The target was the bacterial ribonuclease VapC.

Target sequence: MSWLLDTCALSEYVRKTPAPEVIRWLDEQDESSLFISVISLGEIEKGILKLRASDPRRSQKLTAWLGKVEQRFAGRILPLDAAALHVWAQIAATAELAGQPLPVMDGLIMATAQCHGLTVVTRNVQDFTLYPQVFNPWAL

Starting antibody Fv, numbered sequentially along each chain: VH: EVQLVESGGGLVQPGGSLRLSCAASGFTLSYYPSSWVRQAPGKGLEWVATITGSLGLTYYLDSVKGRFTISRDSSKNTLYLQMNSLRAEDTAVYYCAPIGVFGLMYWGQGTLVTVSS VL: DIQMTQSPSSLSASVGDRVTITCKASQNINKGLAWYQQKPGKAPKTLIYLASILQTGVPSRFSGSGSGTDFTLTISSLQPEDFATYFCLQLYSYPFTFGQGTKVEIK

Computed backbone of the complex, before any changes:
């Protein structure tokens, strides 16, 4: 079983009060089965940069943590390439024609998962209703 | 229009080998997971193997692990199933079945594999 | 592995009848289920994906419902061309698994 962690699942490791059942589930998985997207790295770094002025100690701590994430997931950070964008275009167009457009970042995560046949790990299952392989470890 | 043409089926003795091919047009195999699904005569459908997009992750039915190898040649837009150490229970029609967006499976017409003395 | 149990294994019906076929998953698969129709000697044809979304070109008398573990395919008014075998497939997790099939026969 191979898993694509969305941004919220990856961020659980660094939350002030992480859900213990989610951390335990993540720690039980084989490291080689866990993947992340460049989208999630970008979203996390954006959040870090927004904290720089108001909470520089937290921002610096999260920057160090993000560096550790990039080392841990070396070889398992999925790019946003032409294949993913072709898949995204089909997902996004279908959703828009049905009158239910997707947030761009959720659509890109879904397209990455679809392209590689991965199960999306998320708290927000309702954001991925157009993809069959979705798992919520918060509901354990 | 998606077109999927399987080939490479035939009669083979137990312990033998075959390589199935599926040539695709109207669908880029390297963008999506692609599967083989089989159906023994008079029986139901059984998923056999999947290869994913550019990472090429592979998944197999337990009974074929170590004997079958799924692969893809993106330059030829062709899916393959190398079947080794064939057994009588592998006798089936084998369908090429790429998986598009939303889990929408496409189906070829199938190629018959018969494993018999 | 996720087991898919289809009911009934066969049924006889007349043209115009309402037909209901069920599929039960051994664990929660959300909406990761598809329905297929297969006629003898032919490849399967997709009817429904994501439990309830009708494939383009499939008549509106077909519908799917369910989420989690219990799923239903309904044919509201059976037509002569609907006599076939029907399969469900879970696409939630590997290994992907089919139900054993439901043969719909003319009475």
């Amino acid at each position: 079983m191979s898993w694509l962690l969305d941004t919220c699942a990856l961020s659980e490791y660094v939350r002030k009060t992480p859900a213990p059942e989610v951390i335990r589930w993540l720690d039980e998985q084989d490291e080689s089965s866990l993947f992340i997207s460049v989208i999630s790295l970008g979203e996390i770094e954006k959040g870090i940069l927004k904290l720089r002025a108001s909470d520089p100690r937290r921002s610096q701590k999260l920057t160090a943590w993000l560096g550790k994430v990039e080392q841990r997931f070396a070889g398992r950070i999925l790019p946003l390439d032409a294949a993913a964008l072709h898949v995204w275009a089909q997902i996004a167009a279908t959703a828009e024609l049905a009158g239910q457009p997707l947030p761009v970042m959720d659509g890109l995560i879904m397209a990455t998962a679809q392209c590689h046949g991965l199960t999306v790990v998320t708290r927000n299952v309702q954001d991925f209703t157009l993809y069959p392989q979705v798992f919520n470890p918060w509901a354990l | 229009e998606v077109q999927l043409v399987e080939s490479g089926g035939g009669l083979v003795q137990p312990g033998g080998s075959l390589r199935l091919s599926c040539a695709a047009s109207g669908f880029t195999l390297s963008y999506y997971p692609s599967s083989w699904v089989r159906q023994a005569p008079g029986k139901g459908l059984e998923w056999v193997a999947t290869i994913t997009g550019s990472l090429g992750l592979t998944y197999y039915l337990d009974s074929v692990k170590g004997r079958f190898t799924i692969s893809r040649d993106s330059s030829k837009n062709t899916l393959y199933l190398q079947m080794n150490s064939l057994r009588a229970e592998d006798t089936a029609v084998y369908y090429c079945a790429p998986i598009g967006v939303f889990g929408l499976m496409y189906w070829g017409q199938g190629t018959l594999v018969t494993v018999s003395s | 592995d996720i087991q898919m149990t289809q009911s009934p294994s066969s049924l006889s019906a007349s043209v115009g009848d309402r037909v209901t076929i069920t599929c039960k998953a051994s664990q929660n698969i959300n909406k990761g289920l598809a329905w297929y129709q297969q006629k003898p000697g032919k490849a399967p044809k997709t009817l429904i994906y994501l439990a309830s979304i009708l494939q383009t070109g499939v008549p509106s008398r077909f519908s799917g419902s369910g989420s989690g573990t219990d799923f239903t395919l309904t044919i509201s008014s059976l037509q002569p061309e609907d006599f076939a075998t029907y399969f469900c497939l879970q696409l939630y997790s590997y290994p992907f698994t089919f139900g054993q099939g439901t043969k719909v026969e003319i009475k």

All structures and binding effects described here came from computational prediction, not from experiments.

## Mutant 1

VH P33V/T52S was combined with VL S93F. VH P33 had grazed target Q114, C115 and G117, VH T52 lay against H116 and G117, and VL S93 touched M1.

Predicted binding was improved, and this became the working design. VH V33 remained peripheral and S52 kept H116. VL F93 reached target W3 and F135 as well as M1, and VL Y94 also met M1. The added aromatic packing probably helped, although no substitution was tested alone.

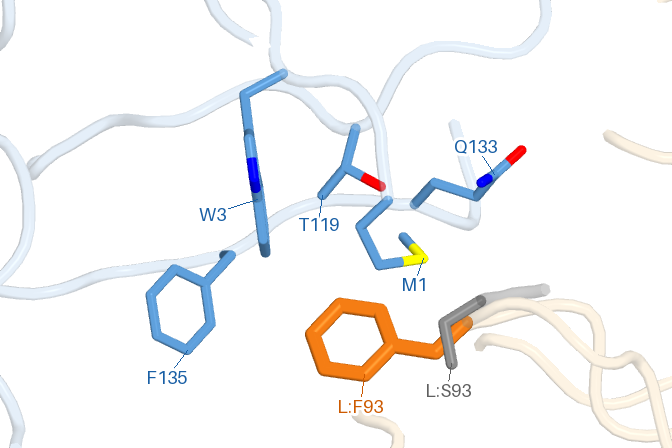
VL S93F near target M1, W3 and F135, with the old side chain gray, the new one orange and target residues blue. The close-ups each come from a single predicted structure, whose polar contacts are dashed; the discussion ignores those that don't recur across predictions.

## Mutant 2

Next came VH L57A with VL Y92F. The leucine had contacted target F35, while the tyrosine touched V134 and hydrogen-bonded to its backbone.

Predicted binding was reduced, so both were discarded. VL F92 stayed on V134 without the hydrogen bond, and VH A57 made no stable contact. Alanine was probably too short to cover the hydrophobic F35.

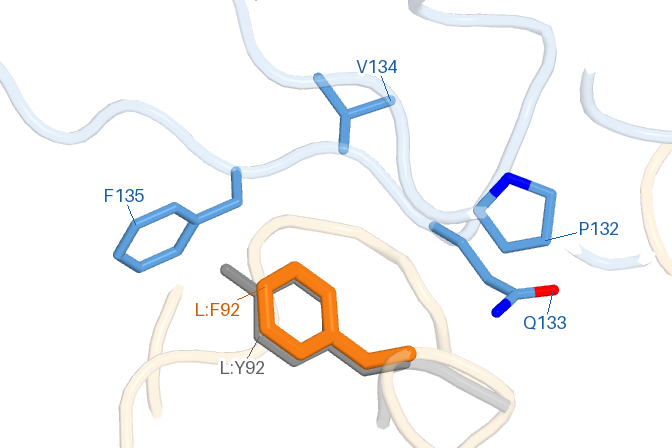
VL Y92F beside target V134 and F135.

## Mutant 3

The same residues, facing target F35 and V134 respectively, were changed by VH L57F and VL Y92K.

This mutant was expected to be a weaker binder and was dropped. VH F57 added target H116 and L118, and VH Y59 and VL Y94 bonded to the G117 backbone. However, VL K92 left V134 for P132, VH L55 lost F35 and L78, and VH V101 lost I91. These nonpolar losses may have outweighed the gains.

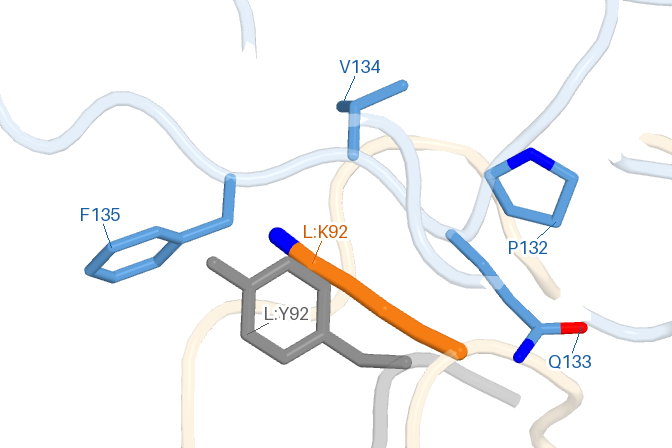
VL Y92K near target P132 and V134.

## Mutant 4

VH L55G was paired with VL Y92F. VH L55 had rested on target F35, L78 and H116, and VL Y92 on V134, with its bond to that backbone.

The pair was predicted to boost binding and entered the working design. VH G55 had no lasting contact, but L57 gained target H116 and L118, and Y59 bonded to the H116 backbone. Glycine may have let CDR-H2 settle closer. VL F92 retained V134, so the tyrosine hydroxyl appeared dispensable here.

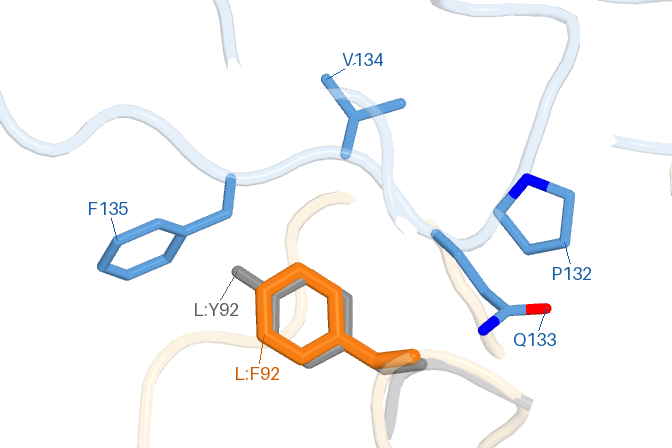
VL Y92F with target P132 through F135.

## Mutant 5

This mutant carried VH G53A/F102Y and VL L50F. VH G53 had shared a backbone hydrogen bond with target C115, VH F102 contacted I91, T94 and L130, and VL L50 covered L130 and P132.

Predicted binding was sharply reduced, and nothing was kept. The old contacts survived, while VH A53 added packing on target C115, VH Y102 bonded to the I91 backbone and VL F50 reached Y131. The contacts did not explain the decline.

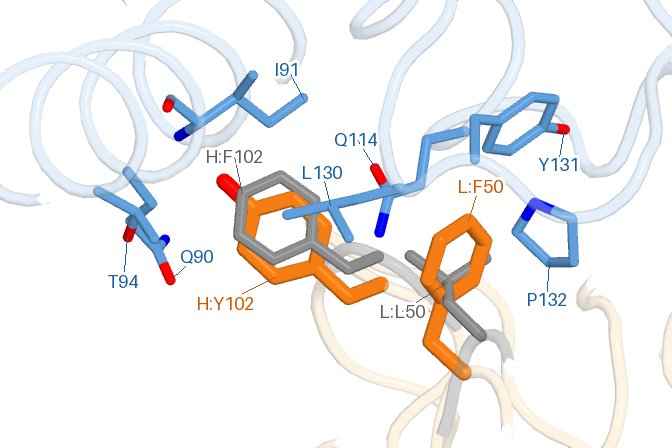
VH F102Y and VL L50F near target I91, T94, L130 and P132.

## Mutant 6

VH V33H/S52R was tested with VL L91V. Both VH residues had touched target H116, and VL L91 sat against P132.

The combination was predicted to diminish binding greatly and was rejected. No reliable complex emerged. Larger side chains may have crowded target H116, although the shorter VL valine could also have contributed.

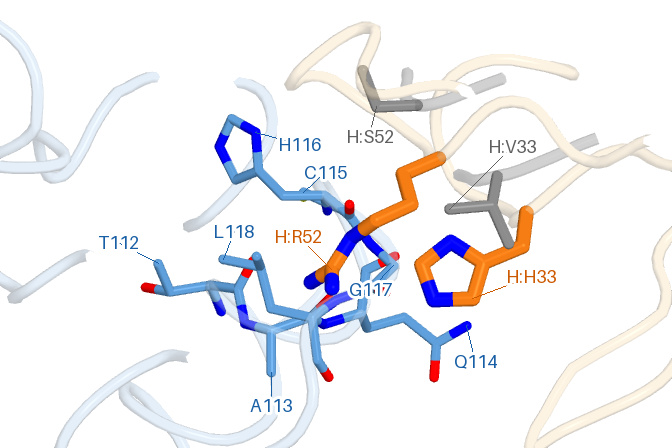
VH V33H/S52R, overlaid on the earlier pose, near target C115, H116 and G117.

## Mutant 7

VL F92L/Y94N altered CDR-L3. F92 had contacted target V134, while Y94 touched M1 and bonded to the G117 backbone.

A much weaker binder was expected, so the working design stood. The antibody could not be placed with confidence. Removing both rings may have cost packing surface and the reach needed for target G117.

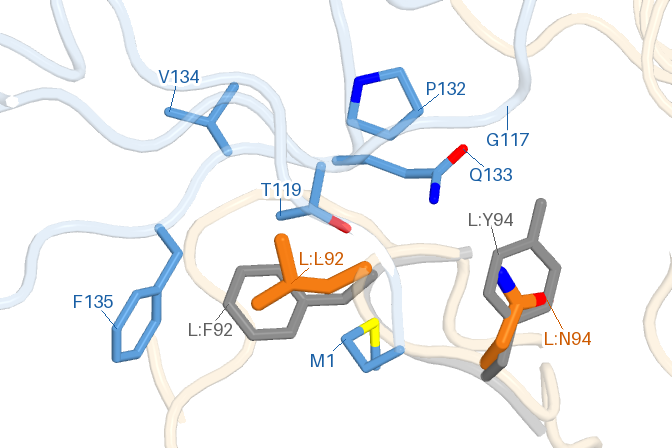
VL F92L/Y94N near target M1, G117 and V134.

## Mutant 8

VH V33Y/F102V replaced the valine on target H116 and the phenylalanine on I91, T94 and L130.

Predicted binding was greatly reduced, and the pair was set aside. VH Y33 met target Q114 and G117 instead of H116, V102 only skimmed the surface, and G100 lost its backbone bond to Q114. Valine probably could not fill the largely nonpolar site the ring had occupied.

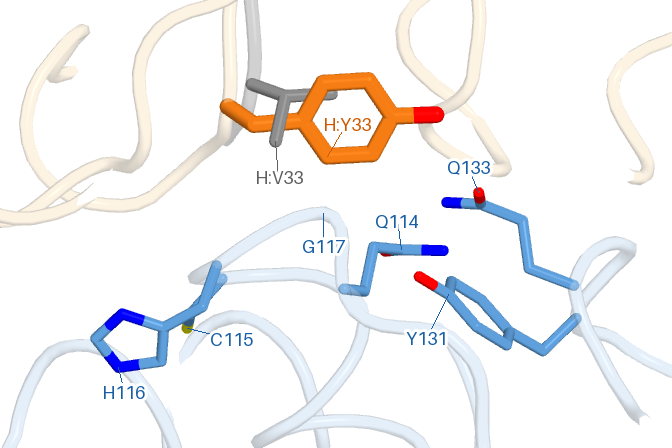
VH V33Y beside target Q114, H116 and G117.

## Mutant 9

VH L57Y accompanied VL L50F. The VH leucine had touched target F35, H116 and L118, and the VL leucine L130 and P132.

These substitutions were predicted to diminish binding severely and were not retained. The binding pose was uncertain. VL L50F, shared with mutant 5, was a suspect, though a hydroxyl at VH 57 might also have suited its hydrophobic surroundings poorly.

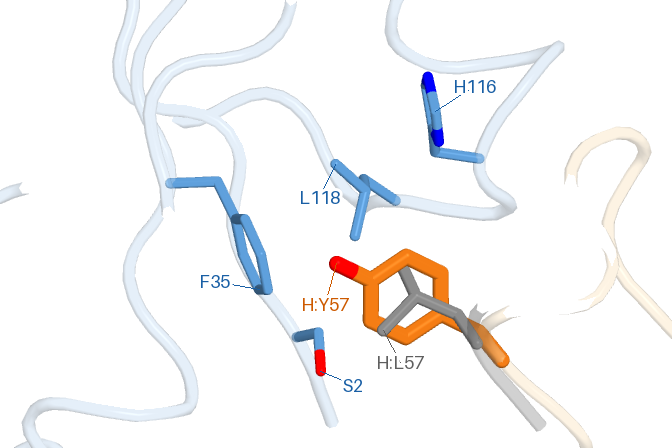
VH L57Y near target F35, H116 and L118.

## Mutant 10

VH Y59K was joined by VL L50P/Y94L. VH Y59 had contacted target S2 and G117 and bonded to the H116 and G117 backbones. VL L50 covered L130 and P132, while VL Y94 touched M1 and bonded to G117.

Predicted binding was reduced, leaving the working design in place. VH K59 merely brushed target M1, VL P50 kept only P132, and VL L94 touched G117 without bonding. New hydrogen bonds from VH F102 and VL N30 apparently did not compensate for the tyrosines and other lost contacts.

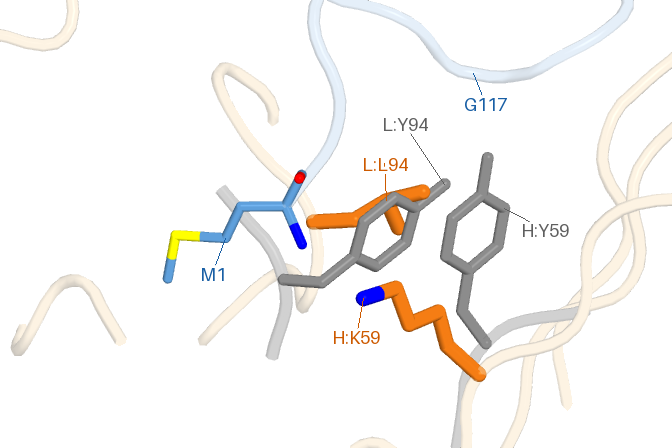
VH Y59K and VL Y94L near target M1 and G117, with the old binder overlaid on the new pose.

## Mutant 11

VH V33I/Y59T came with VL G32L. VH V33 had touched target H116, VH Y59 bonded to the H116 and G117 backbones, and VL G32 grazed P132.

This was expected to be a far weaker binder and was abandoned. No trustworthy pose was found. Threonine was probably too short for the tyrosine's bonds, and either enlarged residue might have caused crowding.

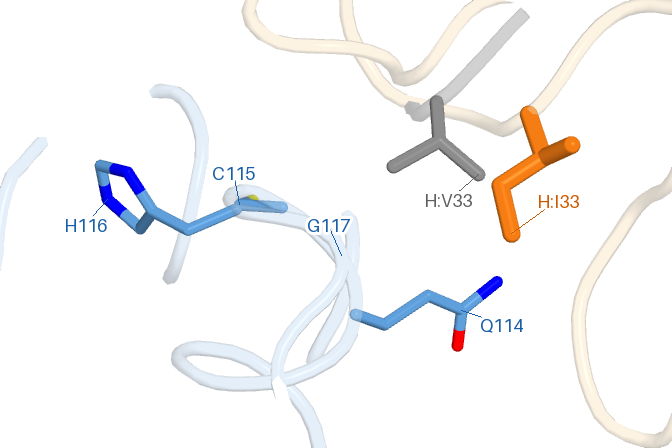
VH V33I near target Q114 through G117.

## Mutant 12

VH L57F/G100A was combined with VL Y94R. VH L57 had lain on target F35, H116 and L118, and the VH G100 backbone bonded to Q114. VL Y94 touched M1 and bonded to G117.

Predicted binding was strongly reduced, and none was adopted. VH F57 added target S2 and A100 kept its bond. VL R94 still bonded to G117 but lost M1. VH V33 left H116 and Y59 lost its backbone bonds, suggesting that the fit around H116 and G117 had been disturbed.

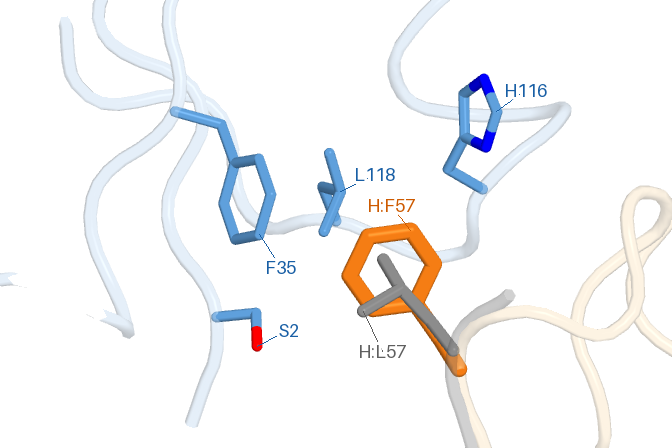
VH L57F with target S2, F35, H116 and L118.

## Mutant 13

VH L57N and VL F93Y changed the leucine on target F35, H116 and L118 and the phenylalanine on M1, W3, T119 and F135.

The pair was predicted to diminish binding substantially and was discarded. VH N57 traded its packing for a bond to the target H116 backbone, which VH Y59 lost. VL Y93 kept only M1 and W3. Added polarity probably suited these largely hydrophobic patches poorly.

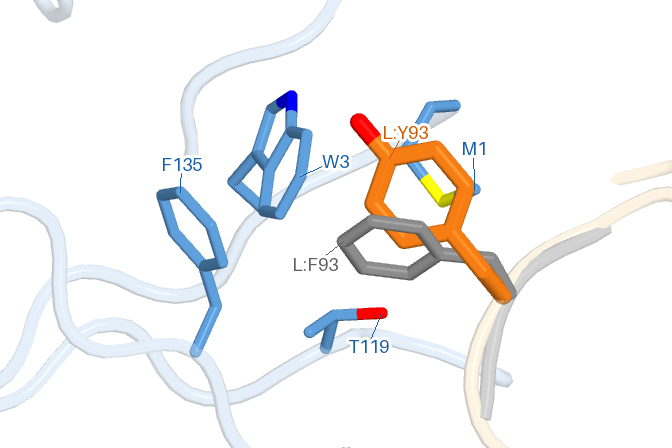
VL F93Y near target M1, W3, T119 and F135.

## Mutant 14

VH L57F/G100K replaced the leucine on target F35, H116 and L118 and the glycine whose backbone bonded to Q114.

Predicted binding was improved, and both were kept. VH F57 extended its contacts to target S2 and L78. VH K100 only grazed Q90 and Q114, but V101 now touched Q114 and the F102 backbone bonded to it. Broader packing and the CDR-H3 adjustment may both have helped. L57F had also appeared in mutants 3 and 12, so its value seemed to depend on accompanying changes.

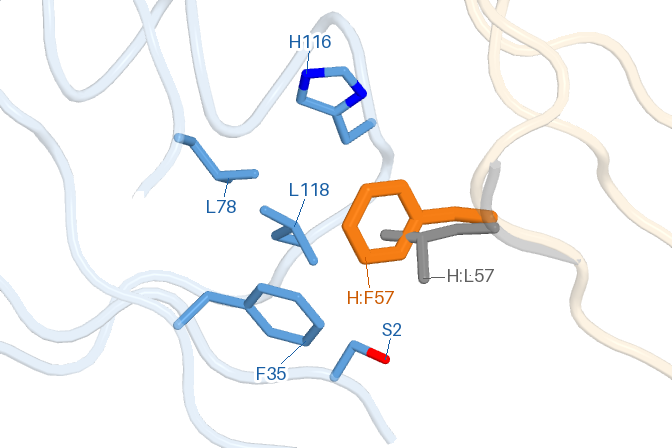
VH L57F with target F35, L78, H116 and L118.

## Final design

Mutant 14 was the best overall, carrying VH P33V/T52S/L55G/L57F/G100K and VL Y92F/S93F. It had a confidently modelled interface and was expected to be a much stronger binder than the starting antibody.

Final sequence: VH: EVQLVESGGGLVQPGGSLRLSCAASGFTLSYYVSSWVRQAPGKGLEWVATISGSGGFTYYLDSVKGRFTISRDSSKNTLYLQMNSLRAEDTAVYYCAPIKVFGLMYWGQGTLVTVSS VL: DIQMTQSPSSLSASVGDRVTITCKASQNINKGLAWYQQKPGKAPKTLIYLASILQTGVPSRFSGSGSGTDFTLTISSLQPEDFATYFCLQLFFYPFTFGQGTKVEIK

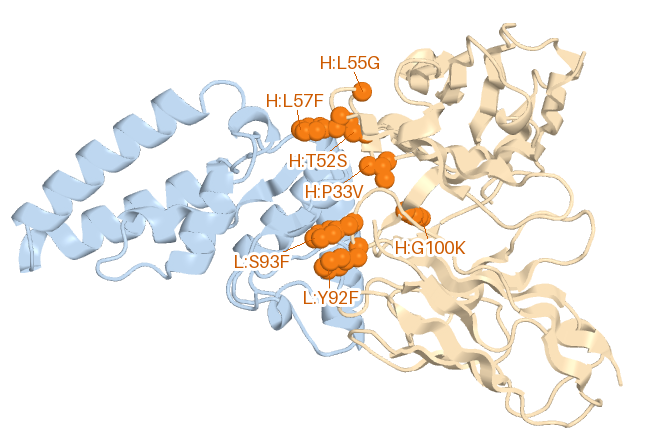
The final complex, with the target pale blue, the binder pale orange and side chains that differ from the start as orange spheres.

## What the predictions favored

The predictions favored hydrophobic side chains on the target's nonpolar patches. Phenylalanine served at VH 57 against F35, L78 and L118, at VH 102 against I91, T94 and L130, at VL 92 against V134, and at VL 93 against M1, W3 and F135. Leucines at VL 50 and 91 covered target P132.

Around target H116 and G117, the favored arrangement was compact residues at VH 33, 52 and 55, with tyrosines at VH 59 and VL 94 bonding to the backbone. VH Y31 and Y32, never varied, bonded to target H86 and Q90.

Changes to avoid, judging only from combined substitutions, were residues larger than valine at VH 33, small or polar residues at VH 57, loss of the ring at VL 92, and replacement of VH Y59, VH F102, VL L50 or VL Y94. Extra contacts alone did not ensure better predicted binding.